Mutating a minibinder against a DUF47 domain-containing protein

The target is a DUF47 domain-containing protein from Verrucomicrobiales: MKIFKKEQEVAELAHEYLDVSADCVTEAEQAVAAYLGGDLAAARDLRNRVRKLEAKADELERAIADKLHSGAYLPLVRGDIYTLIEMFDRVPNAAEACATFFLSEKPAIPEEFAPIFRKLLANSFGAVKPLGEAVKTFFKPKGKTEEVRTLTADVSIQESLADDIEWELTNSIFDSSLDLASKLHLRKAVERIVHISDRAEDTGDHLGLVAVKTVA

The starting binder: MKEVIDFSIWILEQLVLRHRHKANKMGEGLETADLGEEMIRELKEAKNDEKKALKKVIKYRKAMKEARKGVDSSEVDHIIKALELLEELLKAAQ

A model of the two together, with the target as the first chain:
């Protein structure tokens, strides 16, 4: 199978974009973790790095779009790749918004809920690494189907764990003696964290459909 | 075509399993979960016969679209998309 020069350039840009986006998500996870641990100075520094990484990811996304517009890939495949990258971009965007939420609204996290919030954080943000690897695999010349299956299954496992924790944590919050304003603020914090794994799973589902087309 | 059908069934099965898990937890959408599991069994039985597979895909696309009216589920939305894609690919191969 021949690999066209423009397609190789898109694959190289996609790898760099995915690496930068994964770093963005990792730094955002660390920012939220620092907030949960009471280290606001570290959280702010980490969030500032998140914004720089997100800006770099935006530059790479535009470069990918330019290469696709210039004629990389067949027209139908080009559109699917464009949508895949656009959907993936929602993940680092959600991660940045999550870190921003914690630093701006500063929800008061009761100590009894802090361990569960940390568990939710790890499981939701943990979906991003297997997703990034799954998307990288799509740009490889061989082995796409089996690797896509394995890696998107890992994304779904992480999202399912995050959803179960979300359910239990939300129930515990609303069963607590906290006032309604506190309950609603904590629910918003839960939703901000869960958004990462939700966006990751959406992208994994789309990747699966795109991958079916490549074996057709 | 066999690879396409096998991969599509795998995708659909993952979505059905996710829907079943959520339906059991919420106590809602149990009939749609039953429908999805029936669909997976029927597609696996038909996977080596493209004409039979196409008939099953059309049947379950219509059934899932009807079930969607009573369920707000991203999994069901993706099941419908996967069935629509598989239907297109099977028709093109006829």
């Amino acid at each position: 199978m021949k690999i066209f020069k423009k397609e190789q350039e898109v694959a190289e840009l996609a790898h760099e974009y995915l690496d930068v986006s994964a770093d963005c998500v990792t730094e955002a996870e660390q920012a939220v973790a620092a907030y949960l641990g009471g280290d606001l100075a570290a959280a702010r520094d980490l969030r500032n790095r998140v914004r720089k990484l997100e800006a770099k990811a935006d530059e790479l996304e535009r470069a990918i779009a330019d290469k696709l517009h210039s004629g990389a890939y067949l027209p139908l495949v080009r559109g699917d790749i464009y949508t895949l990258i656009e959907m993936f971009d929602r993940v680092p965007n959600a991660a940045e918004a999550c870190a921003t939420f914690f630093l701006s609204e500063k929800p008061a996290i009761p100590e009894e809920f802090a361990p569960i919030f940390r568990k939710l954080l790890a499981n939701s943000f943990g979906a991003v690494k297997p997703l990034g690897e799954a998307v990288k695999t799509f740009f490889k010349p061989k082995g796409k189907t089996e690797e896509v299956r394995t890696l998107t299954a890992d994304v779904s496992i992480q999202e399912s764990l995050a959803d179960d924790i979300e359910w239990e944590l939300t129930n515990s919050i609303f069963d607590s003696s906290l006032d309604l304003a506190s309950k609603l603020h904590l629910r918003k914090a839960v939703e901000r964290i869960v958004h990462i794994s939700d966006r990751a799973e959406d992208t994994g589902d789309h990747l699966g459909l795109v991958a079916v087309k490549t074996v057709a | 075509m066999k690879e396409v059908i096998d991969f599509s069934i795998w995708i659909l099965e993952q979505l059905v399993l996710r829907h079943r898990h959520k339906a059991n937890k919420m106590g809602e959408g149990l009939e749609t979960a039953d429908l999805g599991e029936e669909m997976i069994r029927e597609l696996k039985e038909a996977k080596n016969d493209e004409k039979k597979a196409l008939k099953k895909v059309i049947k379950y696309r219509k059934a899932m679209k009807e079930a969607r009216k009573g369920v707000d589920s991203s999994e069901v939305d993706h099941i419908i998309k996967a069935l629509e894609l598989l239907e297109e690919l099977l028709k093109a191969a006829q």

All structures and binding changes here are computed predictions, not measurements.

The first design is H78Y, in the binder's helix 4, where His78 rests against the target's Asp205. With this mutation, the target is predicted to find the binder a tighter partner. Tyr78 keeps Asp205 and also reaches the target's His206 and Leu209, so the larger ring probably covers more of that helix. This becomes the parent sequence.

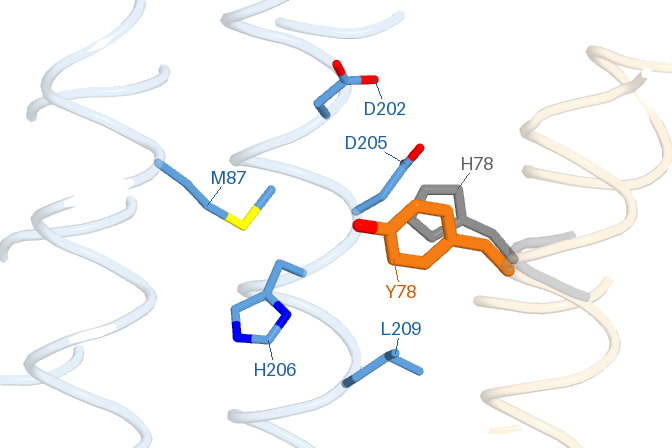
H78Y beside target Asp205, His206 and Leu209, with the old side chain gray, the new one orange and target residues blue. Throughout, dashed lines are the polar contacts of just the one model drawn; the description keeps to bonds found in a majority of the models.

K81M/L85F changes two helix 4 residues: Lys81 lies on the target's Leu209, and Leu85 on Leu209, Val212 and Lys213. The pair is expected to lower affinity sharply. Met81 keeps Leu209, but Phe85 loses Val212. A rigid ring may fit poorly here, though either mutation could be responsible.

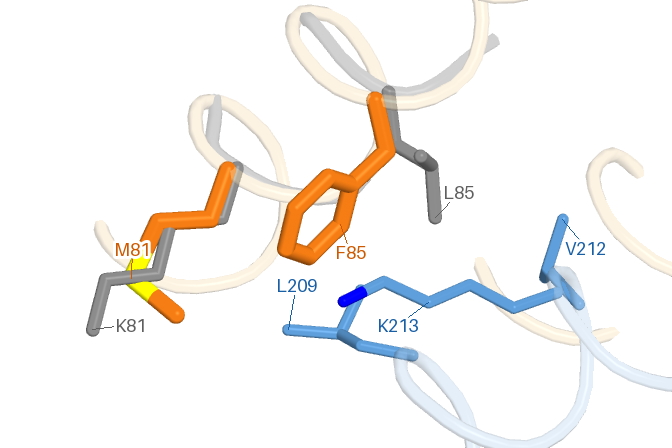
K81M/L85F with target Leu209, Val212 and Lys213.

In I11Y/A82F, helix 1's Ile11 touches the target's Gly208, while helix 4's Ala82 only grazes Leu209. Against the parent sequence, the computed result is better. Tyr11 adds the target's Arg149 and Thr152, hydrogen bonding to the latter, and Phe82 covers Gly208, Leu209 and Val212. Tyr78 trades its Leu209 contact for a hydrogen bond to His206. Glycine has no side chain, so the rings plausibly fill spare room above it. Both mutations join the parent sequence.

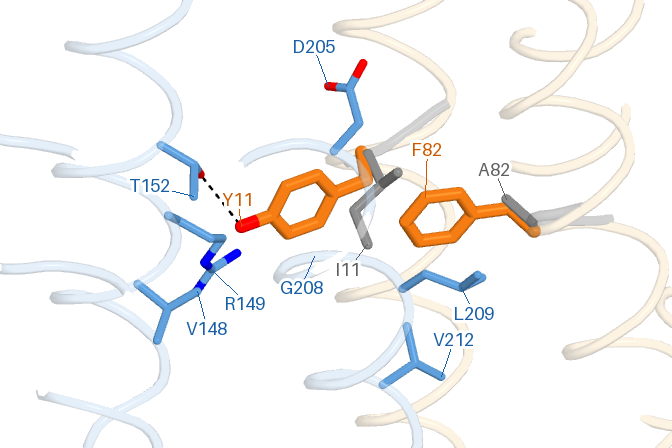
I11Y/A82F with target Arg149, Thr152, Gly208, Leu209 and Val212.

E3Y/Y11H replaces Glu3, which brushes the target's Val215, and Tyr11, which spans Arg149, Thr152 and Gly208. The modelled target finds this a much looser partner. Tyr3 gains a hydrogen bond to the target's Thr145, but His11 retains only Gly208. The shorter reach at position 11 is the likelier culprit.

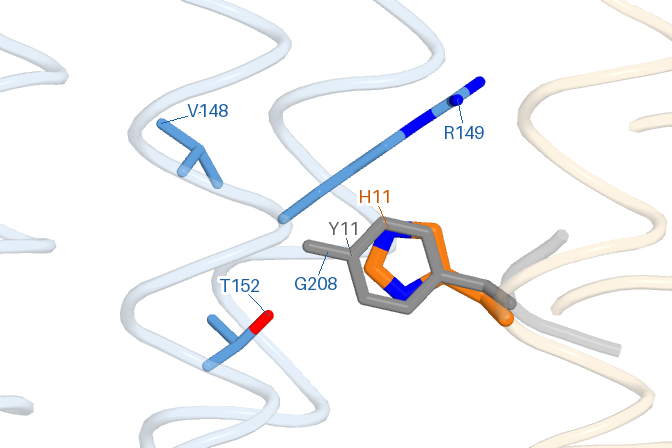
Y11H with target Arg149, Thr152 and Gly208.

E75K reverses a helix 4 charge that sits near the target's similarly negative Glu201. It is expected to lower affinity. Lys75 does form a salt bridge with Glu201, but Tyr11 slips off the target's Arg149. An exposed salt bridge competes with water and may be worth less than that packing.

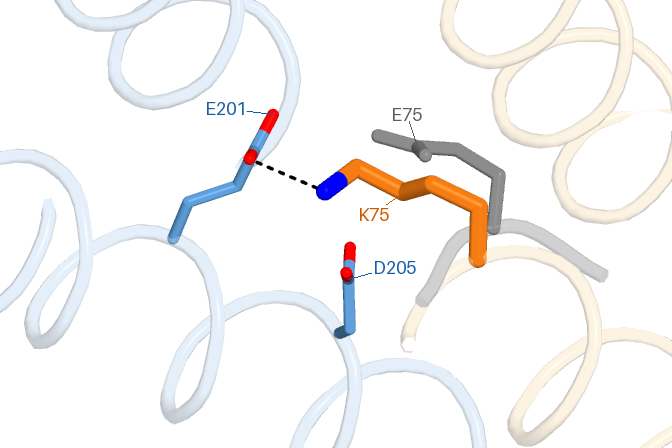
E75K with target Glu201 and Asp205.

E75R/Y78R changes the same Glu75 along with Tyr78, which contacts the target's Asp205 and His206. The prediction is far worse than for the parent sequence. Arg75 finds no lasting contact. Arg78 forms salt bridges with the target's Asp202 and Asp205 but leaves His206, and Tyr11 loses Arg149 and its hydrogen bond. Matching charges apparently cannot replace the aromatic packing.

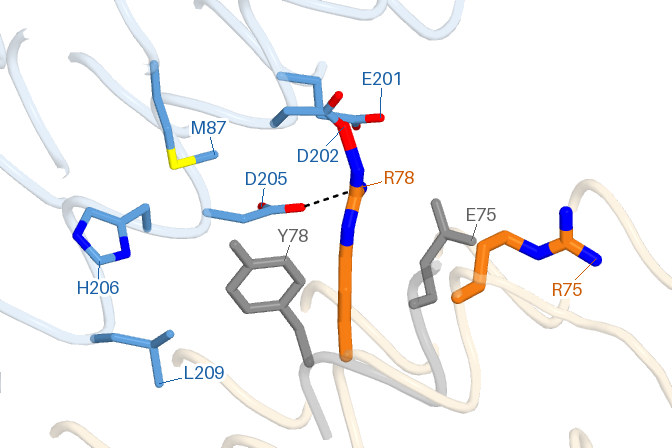
E75R/Y78R with target Glu201, Asp202, Asp205 and His206.

E3D/L85E alters Glu3, at the edge by the target's Val215, and Leu85, on Leu209, Val212 and Lys213. The target is predicted to find this a far looser partner. The binder adopts a different pose, with Glu85 against the target's Leu74, Pro75 and Leu76, and Asp3 holding nothing. A charge on the largely nonpolar original patch may be what dislodges it.

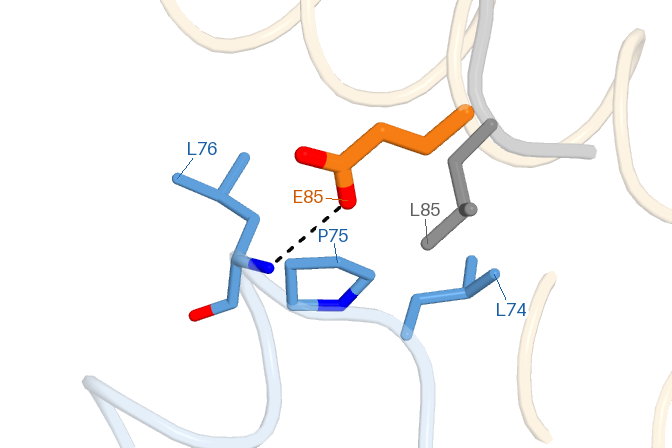
L85E with target Leu74, Pro75 and Leu76, the old binder laid onto the new pose.

H21R replaces a helix 1 histidine that hydrogen bonds to the target's Asp164. It is expected to leave affinity about intact. Arg21 gives up that bond and merely skims the target's Ser160, suggesting that the bond contributes little. The parent sequence keeps His21.

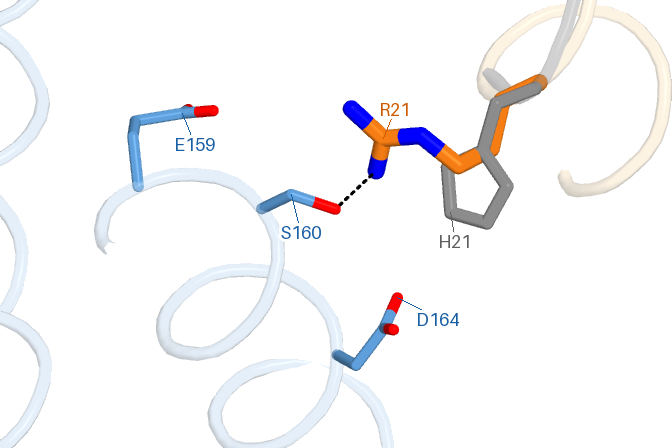
H21R with target Ser160 and Asp164.

F7S removes a helix 1 ring that contacts the target's Thr145, Arg149, Ala211, Val212 and Val215. The computed result is roughly equivalent to the parent sequence. Ser7 makes only faint contacts, and Tyr11 and Tyr78 lose their hydrogen bonds, while picking up the target's Val212 and Leu209 respectively. That repacking may compensate, and neither bond looks essential. Phe7 stays.

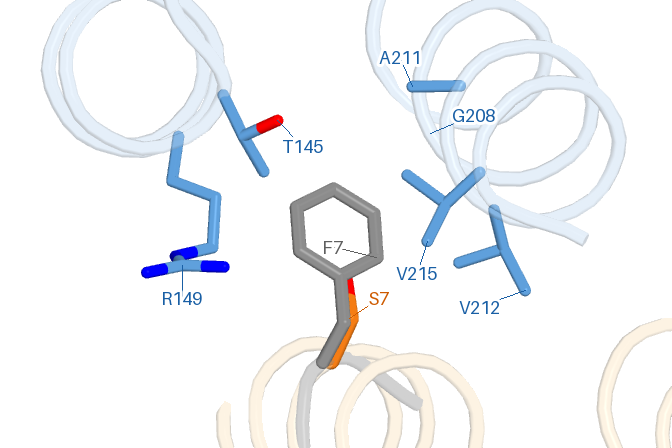
F7S with target Thr145, Arg149, Ala211, Val212 and Val215.

F82Y adds a hydroxyl to the ring lying over the target's Gly208, Leu209 and Val212. The target is predicted to find this a looser partner. Tyr82 keeps that packing and adds hydrogen bonds to the backbone of Asp205 and Leu209, so the contacts alone don't explain the loss. Burying a hydroxyl against an already hydrogen-bonded helix may cost more than it returns.

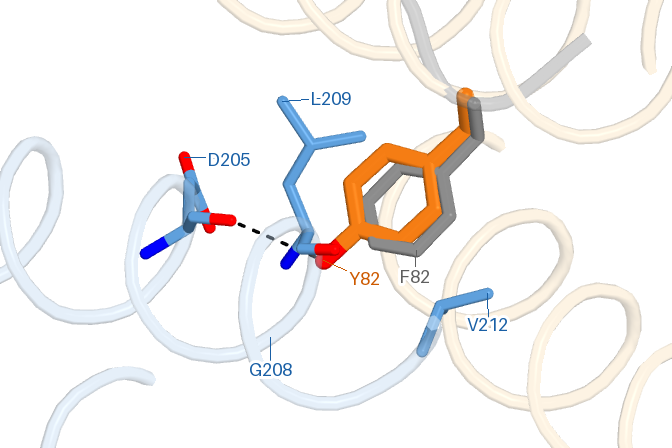
F82Y with target Asp205, Gly208, Leu209 and Val212.

Y11I restores the starting residue in place of the tyrosine on the target's Arg149, Thr152 and Gly208. It is expected to lower affinity greatly. Like His11, Ile11 reaches only Gly208. Because Phe82 is still present, this isolates Tyr11 as important, probably because it spans both target helices.

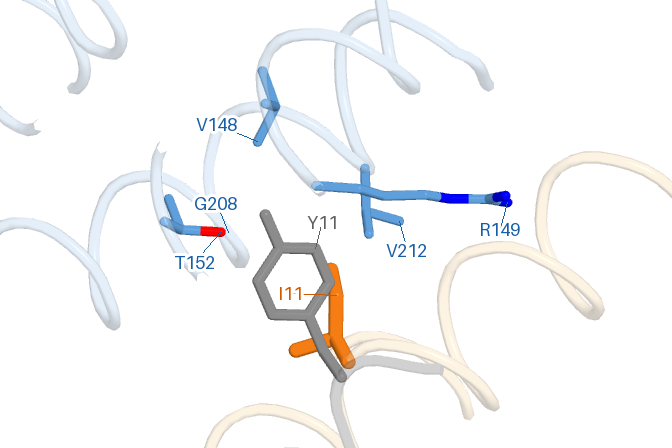
Y11I with target Arg149, Thr152 and Gly208.

F7L revisits the ring that runs from the target's Thr145 and Arg149 across to Val215. Relative to the parent sequence, the prediction is about even. Leu7 keeps all of Phe7's partners except Val215, and both tyrosine hydrogen bonds again disappear. Taken with serine, this suggests a tolerant position. The mutation is not carried forward.

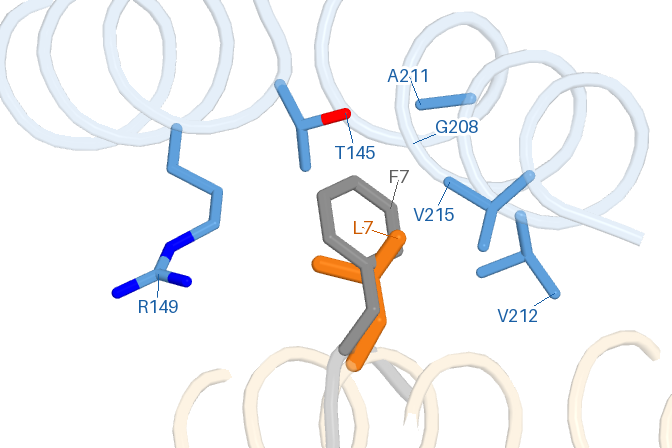
F7L with target Thr145, Arg149, Ala211, Val212 and Val215.

E3L/L89E changes two peripheral residues, Glu3 just touching the target's Val215 and helix 4's Leu89 just touching Val212. The target is predicted to find this a much looser partner. No reliable pose emerges, so there are no contacts to interpret. Glu89 might be unwelcome beside a nonpolar patch or might unsettle the binder's fold, but that is speculation.

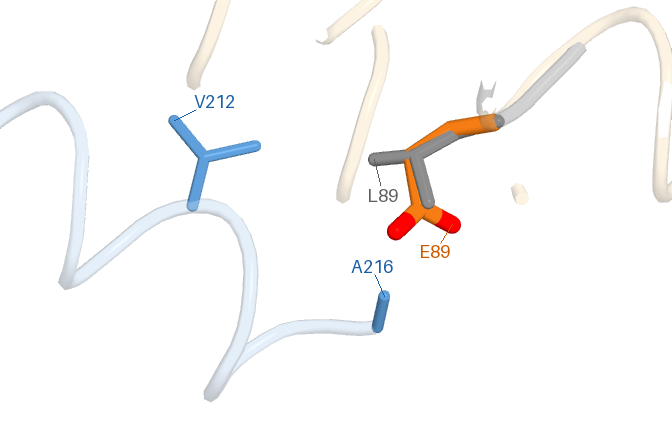
L89E with target Val212 and Ala216, the variant laid onto the earlier design's pose.

E75A/K81E removes the charge near the target's Glu201 and reverses that of Lys81, which leans on Leu209. Affinity is expected to fall steeply. Ala75 makes no stable contact, Glu81 stays on Leu209, and Tyr11 loses Arg149, as with the other position 75 mutations. Another acid near this acidic face could also hurt, but the effects cannot be separated.

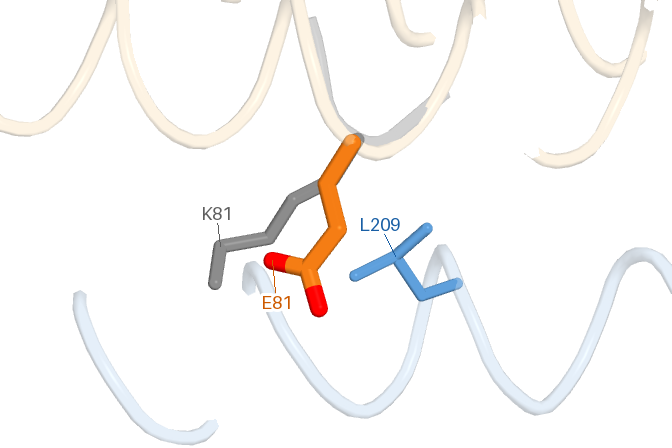
K81E with target Leu209.

H21R/L85Q replaces His21, bonded to the target's Asp164, and Leu85, set against Leu209, Val212 and Lys213. The computed result about matches the parent sequence, which is retained. Arg21 hydrogen bonds to the target's Ser160. Gln85 loses Val212 but keeps Leu209 and Lys213 and bonds to the Leu209 backbone. Since H21R alone was neutral, position 85 seems to accept a flexible, uncharged side chain, and losing Val212 cannot by itself explain the earlier Phe85 result.

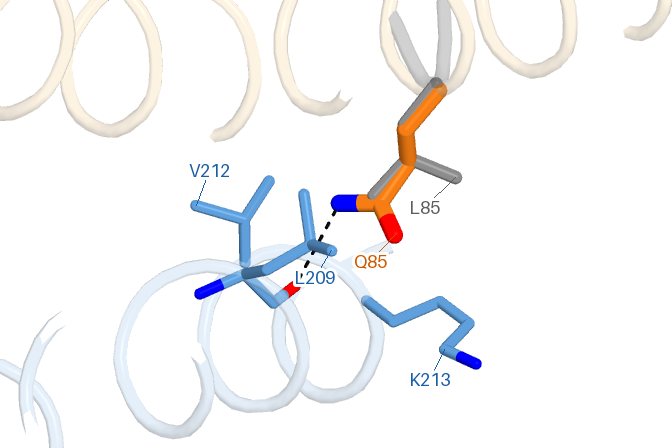
L85Q with target Leu209, Val212 and Lys213.

Y78H returns histidine to the spot where tyrosine meets the target's Asp205 and His206. The modelled target finds this a far looser partner. His78 holds only Asp205, and Tyr11 loses Arg149 and its bond to Thr152. Tyr78 may therefore help seat helix 1 as well as making its own contacts.

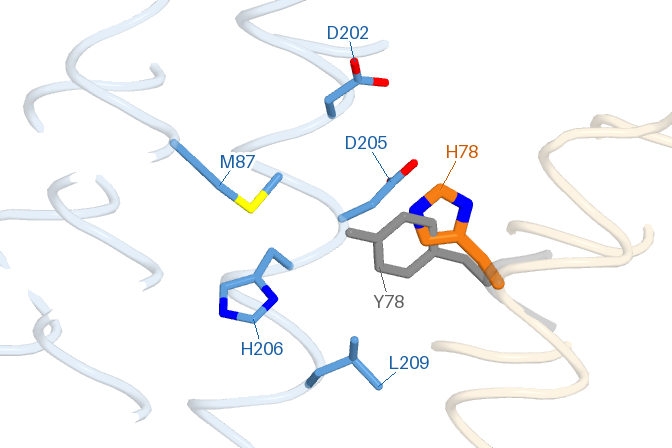
Y78H with target Asp205, His206 and Leu209.

L85Y/L89V changes Leu85, on the target's Leu209, Val212 and Lys213, and Leu89, which grazes Val212. The pair is expected to lower affinity substantially. Tyr85 loses Leu209, and Val89 has no lasting target contact. This again hints that rings fit position 85 poorly, though neither was tested alone.

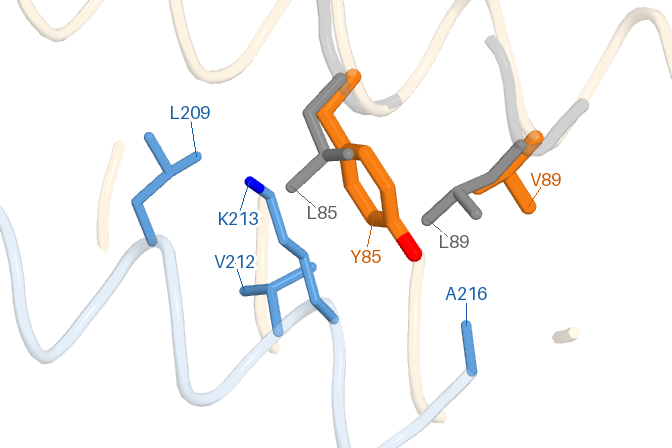
L85Y/L89V with target Leu209, Val212, Lys213 and Ala216.

The best design overall is I11Y/H78Y/A82F, predicted to bind far better than the start, with a confidently modelled interface: MKEVIDFSIWYLEQLVLRHRHKANKMGEGLETADLGEEMIRELKEAKNDEKKALKKVIKYRKAMKEARKGVDSSEVDYIIKFLELLEELLKAAQ

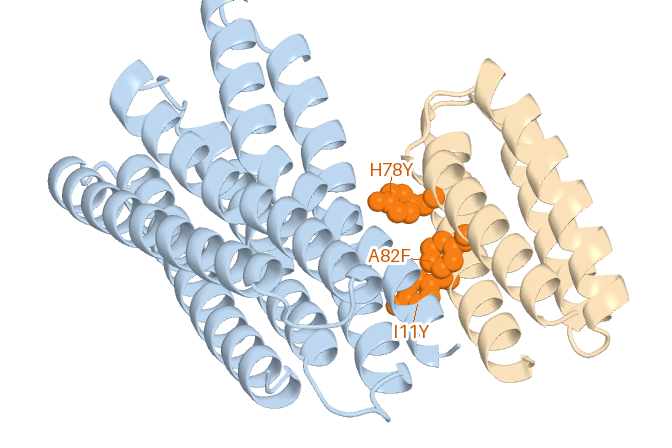
The final complex, with the target pale blue, the binder pale orange and the mutated side chains as orange spheres.

The predictions favor aromatic packing on and around the target's Asp205 to Val212 stretch. The binder needs tyrosine at 11, reaching from Gly208 to Arg149 and Thr152, and tyrosine at 78, against Asp205 and His206. At 82, phenylalanine is preferred to tyrosine. Position 85 suits leucine and appears to tolerate glutamine, while positions 7 and 21 are forgiving. The binder's Arg18 and Lys25 form salt bridges in the final model, but were never varied.

The predictions argue against shrinking Tyr11 or Tyr78, and against replacing Glu75 to pursue a salt bridge. On the weaker evidence of paired mutations, they also discourage rings at 85 and glutamate at 81, 85 or 89. Here, extra polar contacts tend to be worth less than keeping the rings well packed.